Client: The target is a TGS domain-containing protein from a Thermoplasmatales archaeon: MKIQVKTLPENTIKEYSIQKSSTIEKLFKQMKLKPDAVIALRNNQPIPLTETLQENEEITIIKIASGG

The starting binder is a nanobody: QVQLVESGGGLVQAGDSLRLSCAASGRTFGSYFMGWFRQALGKEREFVAVIRWSSGSTYYTDSVKGRFTISRDNAKNTVYLQMNSLKPEDTAVYYCARIVYYYDPYTGSATQITYWGQGTQVTVSS

Modelled complex:
């Protein structure tokens, strides 16, 4: 299955191919993201990492970097 | 139990400033973020700003960058949103959120759970 991932602050959208019934947590592992350093949003709402991804949806990932 | 109490909302004129506060009670173990979301009448709740509690790193939605500042006070377990140069389109109920990461080593699964405050109304008249 395919999904669209918008990454912030870079403001880029990339398509990812993932196994059907994958969770947000599995997507993070594929992207090599640390779950305690990012926030996943669906429709501008934070979602649990146990949520199952759906075909062709857009997920926003906010990367919270150290330093300011 | 985590309880979040927002304060500092009110009615102001365009161009004015307001500072929102969100006091958290109870203990949260592990890593977490504090943030602000808002919901205007007839619209869905939207992200405004977030701060990673451990590092103080922040991120803002584009419409508030340069006008709003999120900050924290670890000793008071409180997060703030300084809102400058307010516009009528900033009118909304502002919700404080705590987003907590936890990992269950027995299942090998991780999750994030969001706790919400009750909200504080901000009204900006033109």
């Amino acid at each position: 299955m395919k999904i669209q991932v918008k990454t912030l602050p870079e403001n880029t959208i990339k398509e990812y191919s993932i196994q059907k019934s994958s969770t947000i947590e599995k997507l993070f592992k594929q992207m090599k993201l640390k779950p305690d350093a990012v926030i996943a949003l669906r429709n501008n709402q934070p979602i649990p990492l146990t949520e199952t991804l759906q075909e062709n949806e857009e997920i926003t990932i906010i990367k919270i970097a150290s330093g300011g | 139990q985590v309880q979040l109490v927002e304060s500092g909302g009110g009615l102001v004129q365009a161009g004015d400033s307001l500072r929102l506060s969100c006091a958290a009670s109870g203990r949260t173990f592990g890593s977490y973020f504090m943030g602000w979301f808002r919901q205007a009448l007839g619209k869905e709740r939207e992200f405004v700003a977030v701060i990673r509690w451990s590092s103080g790193s922040t991120y803002y939605t584009d419409s508030v960058k340069g006008r709003f500042t999120i900050s924290r006070d670890n000793a008071k377990n409180t997060v703030y949103l300084q809102m400058n140069s307010l516009k009528p389109e900033d009118t909304a109920v502002y919700y404080c959120a705590r987003i907590v990461y936890y990992y269950d080593p027995y299942t090998g699964s991780a999750t994030q759970i969001t706790y919400w405050g009750q909200g504080t109304q901000v009204t900006v008249s033109s």

Where does it sit?

Consultant: The structures and binding effects discussed here are all predictions, not measurements. With each chain numbered sequentially, the binder covers a hydrophobic patch formed by target Ile39, Pro46, Ile62 and Ile64, beside a helical stretch carrying Pro35 and Asp36. All three CDR loops take part, along with framework residues Phe37, Phe47 and Trp116. Each trial is compared with the parent sequence, meaning the best design so far.

Client: The first trial is T58S in CDR2, where Thr58 only grazes target Ile64. What happens?

Consultant: The change is predicted to be tolerated, and the parent sequence stays. Ser58 has no lasting target contact, so the missing methyl group probably matters little.

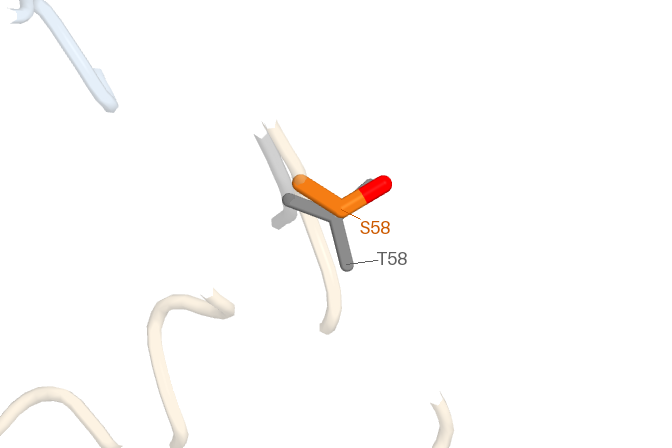
T58S, with the old side chain gray and the new one orange; target residues, blue in close-ups, are too distant to appear here. Only one of the repeated predictions is pictured each time, with dashes for its possible hydrogen bonds; the discussion ignores those that don't recur across predictions.

Client: What about Y59R? This CDR2 tyrosine lies against target Leu8, Pro9 and Ile62.

Consultant: Predicted affinity is about the same, so Tyr59 remains. Arg59 keeps target Pro9 and Ile62 but trades Leu8 for a hydrogen bond to the Lys63 backbone, perhaps an even exchange.

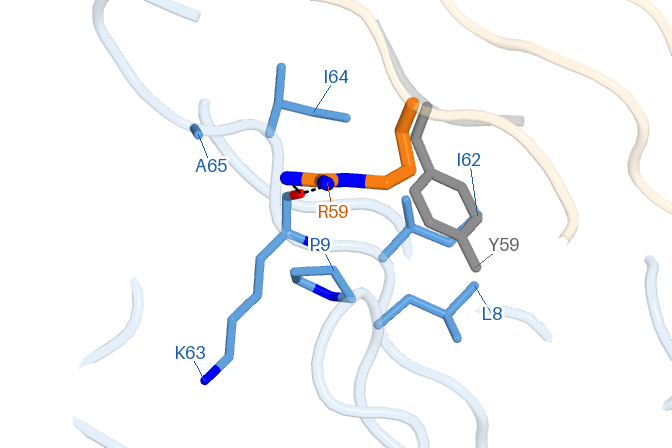
Y59R beside target Leu8, Pro9, Ile62 and Lys63.

Client: In CDR3, Gln112 hydrogen-bonds to the backbone of target Pro35 and Val38 and touches Leu49. How does Q112S fare?

Consultant: It is predicted to be advantageous and enters the parent sequence. Ser112 bonds to the target's Leu49 backbone, and binder Arg45 gains contact with target Gln45. A short polar side chain may let the surfaces settle together more comfortably.

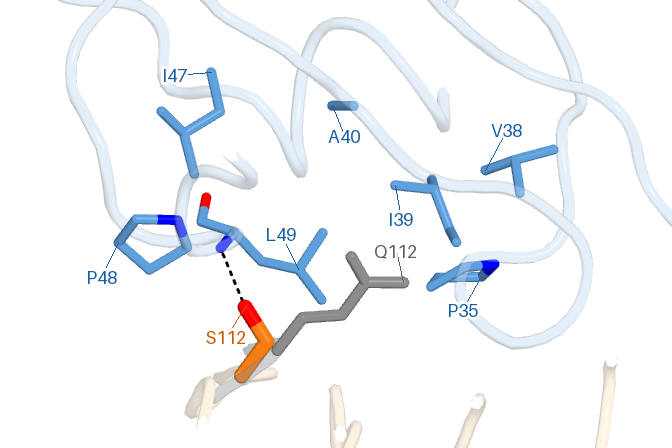
Q112S among target Pro35, Val38 and Leu49.

Client: And S57G, where CDR2's Ser57 rests on target Ile64?

Consultant: The calculation favors it, and it is carried forward. Gly57 only brushes target Ile64 and Ala65, so contacts do not explain the gain. Glycine's backbone freedom might suit the loop.

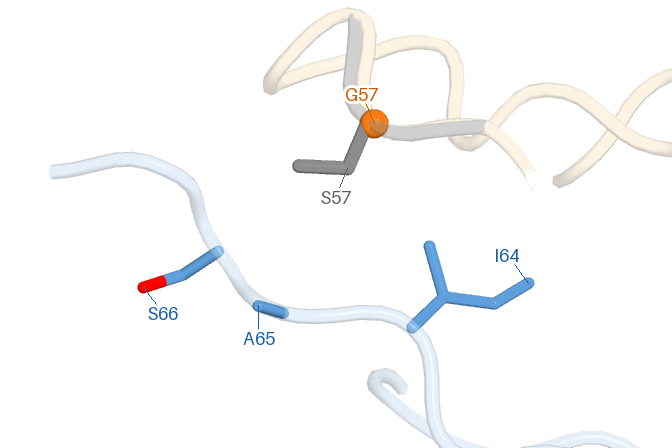
S57G near target Ile64, Ala65 and Ser66.

Client: S112G replaces the serine that bonds to the target's Leu49 backbone. What follows?

Consultant: Predicted affinity is lower, and Ser112 stays. Gly112 scarcely reaches target Pro48 and Leu49, and binder Ala110 loses its backbone bond to target Glu25. The serine hydroxyl probably helps anchor this part of CDR3.

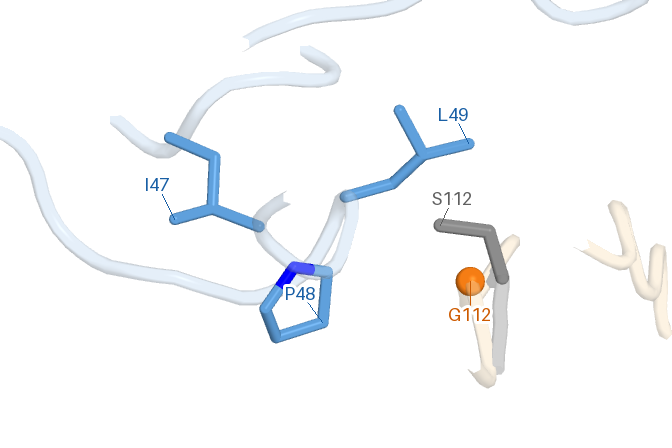
S112G beside target Ile47, Pro48 and Leu49.

Client: CDR1's Phe33 covers target Asp36, Ala37, Val38, Ile39 and Ile64. What does F33K do?

Consultant: It is computed to be neutral and is not kept. Lys33 still touches target Ile39 and hydrogen-bonds to the backbone of Pro35, Asp36 and Val38. Those bonds may offset the lost aromatic packing, since backbone carbonyls are good partners for lysine's ammonium group.

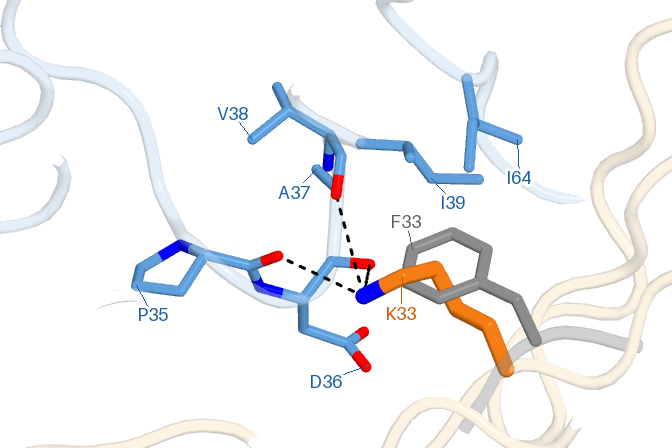
F33K with target Pro35, Asp36, Val38 and Ile39.

Client: How about S112Y, putting tyrosine in place of the serine bonded to target Leu49?

Consultant: This variant is expected to be a weaker binder and is set aside. Tyr112 touches target Pro35 and Leu49 and bonds to the Pro35 and Val38 backbone, much as glutamine does. Apparently that does not make up for serine's compact fit and bond to Leu49.

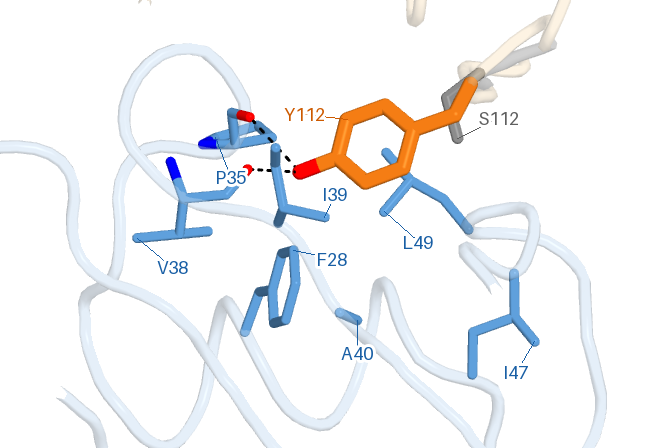
S112Y among target Phe28, Pro35, Val38 and Leu49.

Client: The next trial combines F33N, R52N and S109H. Phe33 spans target Asp36 through Ile39, plus Ile64. CDR2's Arg52 bonds to the target's Asp36 backbone and touches Ala37 and Ile64, while CDR3's Ser109 skims target Glu25. What is the result?

Consultant: Together they are computed to be favorable, and all three join the parent sequence. Asn33 contacts target Ile39 and Ile64, Asn52 keeps the Asp36 backbone bond and the Ile64 contact, and His109 lies against Glu25 and hydrogen-bonds to it. Binder Tyr101 also gains a bond to the target's Val38 backbone. Better polar pairing may be the reason, but this trial cannot assign credit to one change.

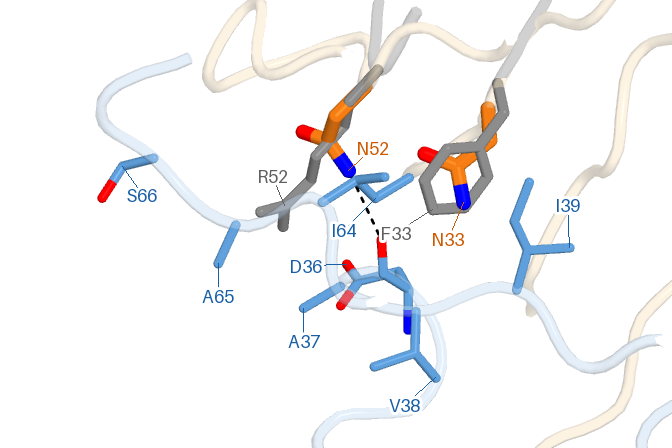
F33N and R52N near target Asp36, Ala37, Ile39 and Ile64.

Client: Ser31 in CDR1 touches target Asp36 and hydrogen-bonds to it. What about S31L?

Consultant: It is predicted to be tolerated, leaving the parent sequence as it is. Leu31 touches target Asp36 without the hydrogen bond, suggesting that this bond is worth little or that packing replaces it.

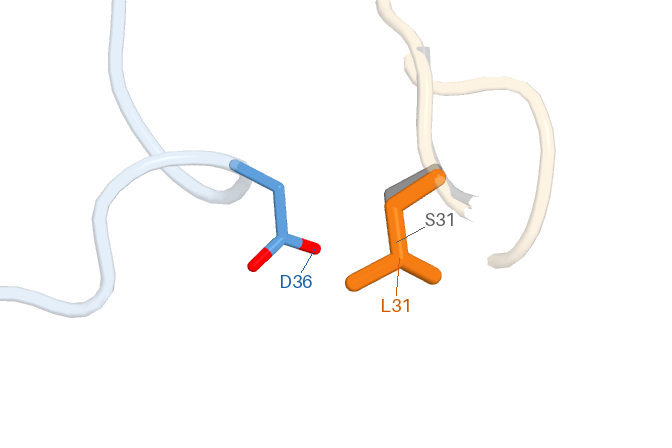
S31L beside target Asp36.

Client: And S112F? Ser112 now rests against target Leu49 as well as bonding to its backbone.

Consultant: The calculation disfavors it, so serine is retained. Phe112 reaches target Phe28, Pro35 and Leu49, but its ring cannot supply the hydrogen bond. Bonds from binder Arg45 to target Gln45 and from binder Tyr101 to target Val38 also disappear, so the bulk may disturb the wider interface.

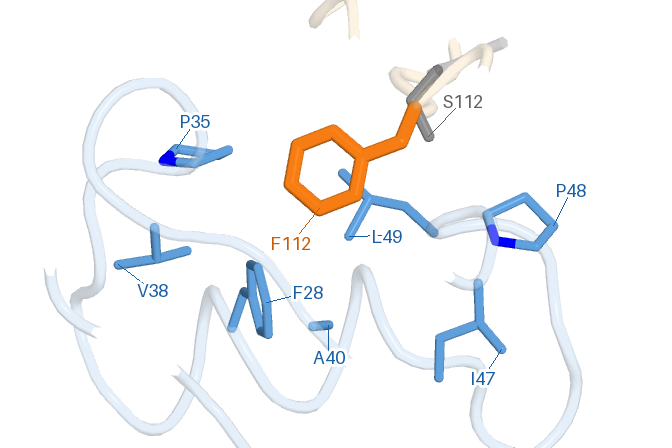
S112F among target Phe28, Pro35 and Leu49.

Client: What if S31L comes with V50M? Ser31 bonds to target Asp36, and CDR2's Val50 sits on target Ile39 and Ile64.

Consultant: Predicted affinity is higher, and both are carried forward. Leu31 touches target Asp36, and Met50 lies on target Ile39. Binder Tyr103 and Ala110 gain contact with target Pro35, and Tyr103 bonds to target Asp36. Since S31L alone is neutral, methionine is the likelier contributor, perhaps because its flexible chain adapts to the hydrophobic strand.

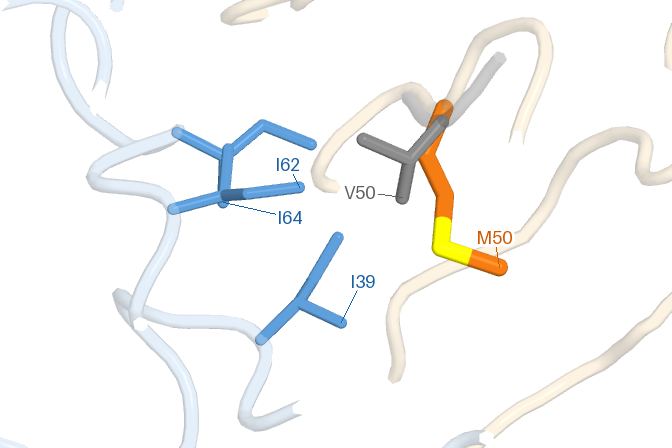
V50M with target Ile39, Ile62 and Ile64.

Client: Phe29 in CDR1 has no persistent target contact. How does F29D turn out?

Consultant: The variant is expected to be a stronger binder and becomes the parent sequence. Asp29 has no persistent contact either, so the interface offers no explanation. An indirect effect on loop shape is possible.

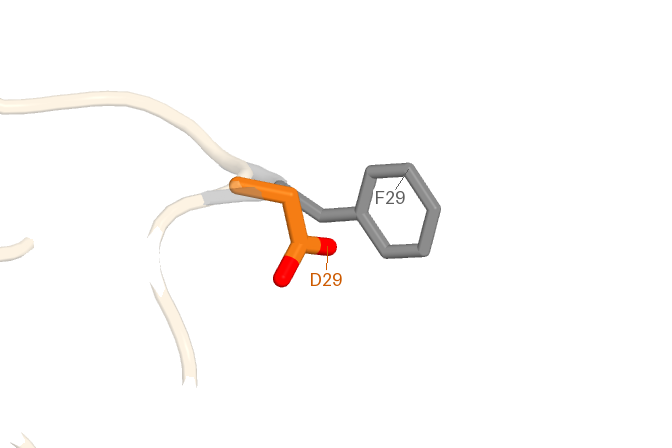
F29D, with no target residue near enough to be drawn.

Client: What does M50V do, restoring valine where methionine meets target Ile39?

Consultant: It is computed to be unfavorable, and Met50 stays. Val50 touches target Ile39 and Ile64, and binder Ile99 and Tyr101 gain contacts too, so lost contacts are not the explanation. This single reversal does support a contribution from methionine itself.

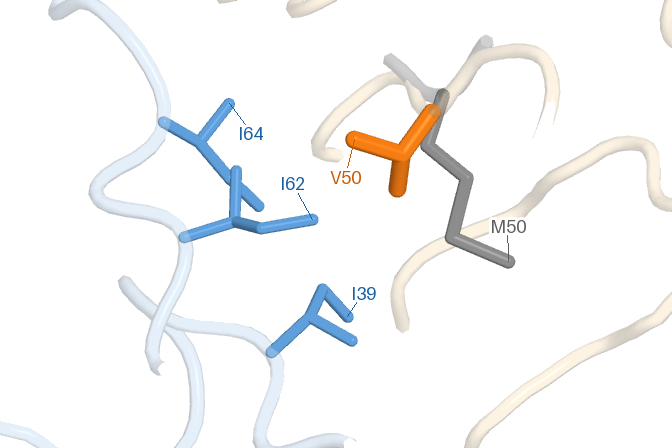
M50V with target Ile39, Ile62 and Ile64.

Client: Now S55P with S112Y. CDR2's Ser55 touches target Ala65, and Ser112 holds target Leu49. What is predicted?

Consultant: The pair is predicted to be severely damaging and is dropped. The binder cannot be placed reliably, so no new contacts can be described. Tyr112 is already disfavored alone and proline may constrain CDR2, but their shares are unknown.

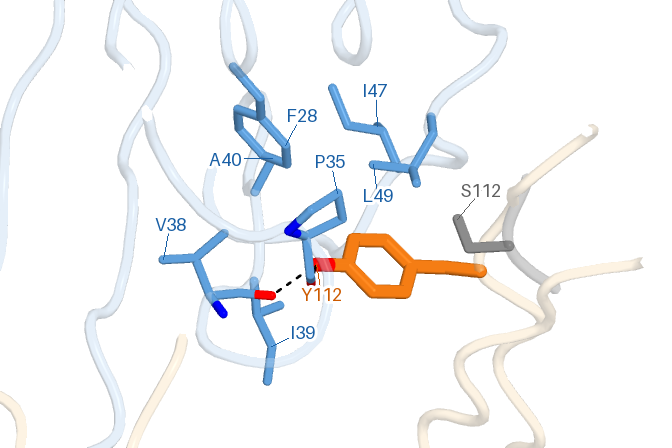
S112Y with target Phe28, Pro35, Val38 and Leu49.

Client: And N33F with S112Y? Asn33 now bonds to the backbone of target Asp36 and Val38 and touches Ile39, while Ser112 bonds to target Leu49.

Consultant: Predicted affinity is far lower, and neither is kept. Again, no dependable binding arrangement emerges. Two rings replacing small hydrogen-bonding residues could crowd the interface, though that is only an inference.

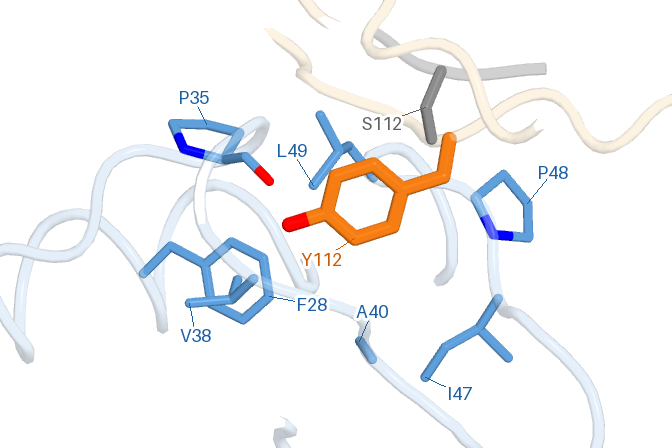
S112Y laid onto the earlier design's pose, near target Phe28, Pro35 and Leu49.

Client: What about L31R, N33W and G108H together? Leu31 touches target Asp36, Asn33 bonds to the target backbone at Asp36 and Val38, and CDR3's Gly108 grazes target Glu25 and Lys29.

Consultant: The calculation strongly disfavors the set, so the parent sequence stands. Arg31 forms a salt bridge with target Asp36, Trp33 lies against target Val38, Ile39 and Ile64, and His108 remains peripheral. Losing Asn33's backbone bonds is a plausible cause, but no change is isolated.

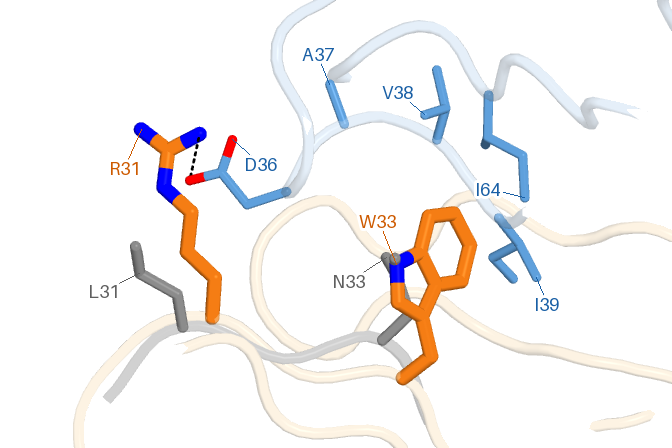
N33W and L31R near target Asp36, Val38, Ile39 and Ile64.

Client: Asn52 bonds to the target's Asp36 backbone and touches Ile64. How does N52R fare?

Consultant: This is expected to be a much weaker binder, so Asn52 remains. Arg52 gains a salt bridge with target Asp36 but approaches the positively charged target Lys34. Binder Asn33 also loses its hold on target Val38 and Ile39. Repulsion and crowding may outweigh the salt bridge.

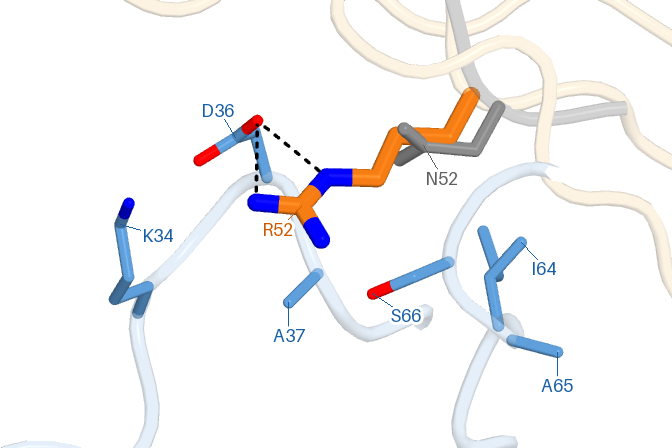
N52R among target Lys34, Asp36, Ala37 and Ile64.

Client: CDR3's Tyr101 lies on target Pro35 and Asp36 and bonds to the Val38 backbone. What does Y101K do?

Consultant: It is computed to be highly unfavorable, and tyrosine stays. Lys101 bonds to the backbone of target Pro35 and Val38 and touches Pro35, Asp36 and Leu49. However, binder Asn33 loses its bond to target Val38, and binder Ala110 leaves target Pro35. The ring may organize its neighbors, although contacts alone hardly explain so large a drop.

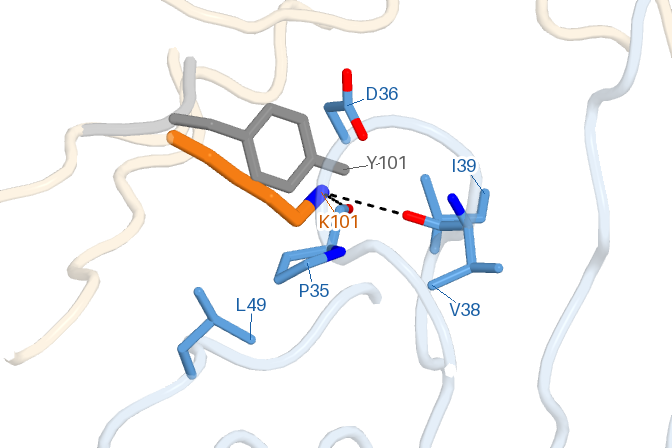
Y101K beside target Pro35, Asp36, Val38 and Leu49.

Client: Which design comes out best overall?

Consultant: The one carrying F29D, S31L, F33N, V50M, R52N, S57G, S109H and Q112S. Its predicted affinity is far higher than the starting design's, and its interface is modelled with confidence.

Its sequence is: QVQLVESGGGLVQAGDSLRLSCAASGRTDGLYNMGWFRQALGKEREFVAMINWSSGGTYYTDSVKGRFTISRDNAKNTVYLQMNSLKPEDTAVYYCARIVYYYDPYTGHATSITYWGQGTQVTVSS

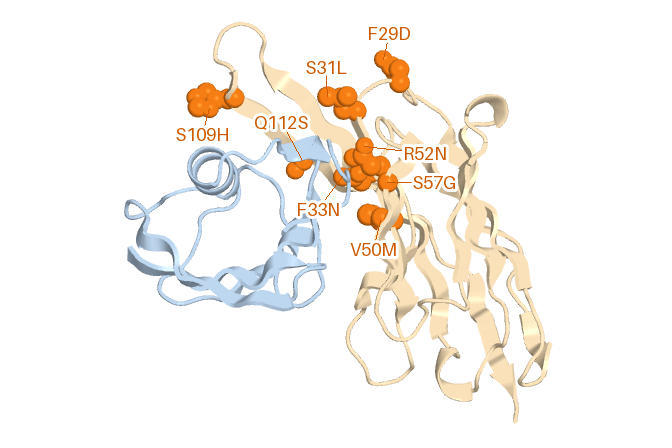
The whole final complex, with the target pale blue, the binder pale orange and side chains that differ from the start as orange spheres.

Client: What does this target want from a binder?

Consultant: The predictions favor hydrophobic cover for the central patch and well-fitted hydrogen bonds beside it. Methionine is preferred to valine at binder position 50, over target Ile39. Framework Phe37, Phe47 and Trp116 cover target Leu41, Pro46 and Ile62, though no trial varies them.

Along target Pro35 to Val38, the calculation favors aromatic Tyr101 and compact, neutral Asn52. Binder Asn33 also bonds to that backbone, and His109 pairs with target Glu25, but neither has its benefit isolated. At binder position 112, serine bonded to the target's Leu49 backbone is preferred to glutamine, glycine, tyrosine and phenylalanine. Binder Gly57 and Asp29 are favored for reasons the contacts leave open.

The predictions argue against bulk or a missing side chain at 112, against arginine at 52 or lysine at 101 and, less certainly, against large rings at 33 once its backbone bonds are established. An added salt bridge to target Asp36 does not ensure higher predicted affinity, so preserving the neighboring hydrogen bonds looks the safer course.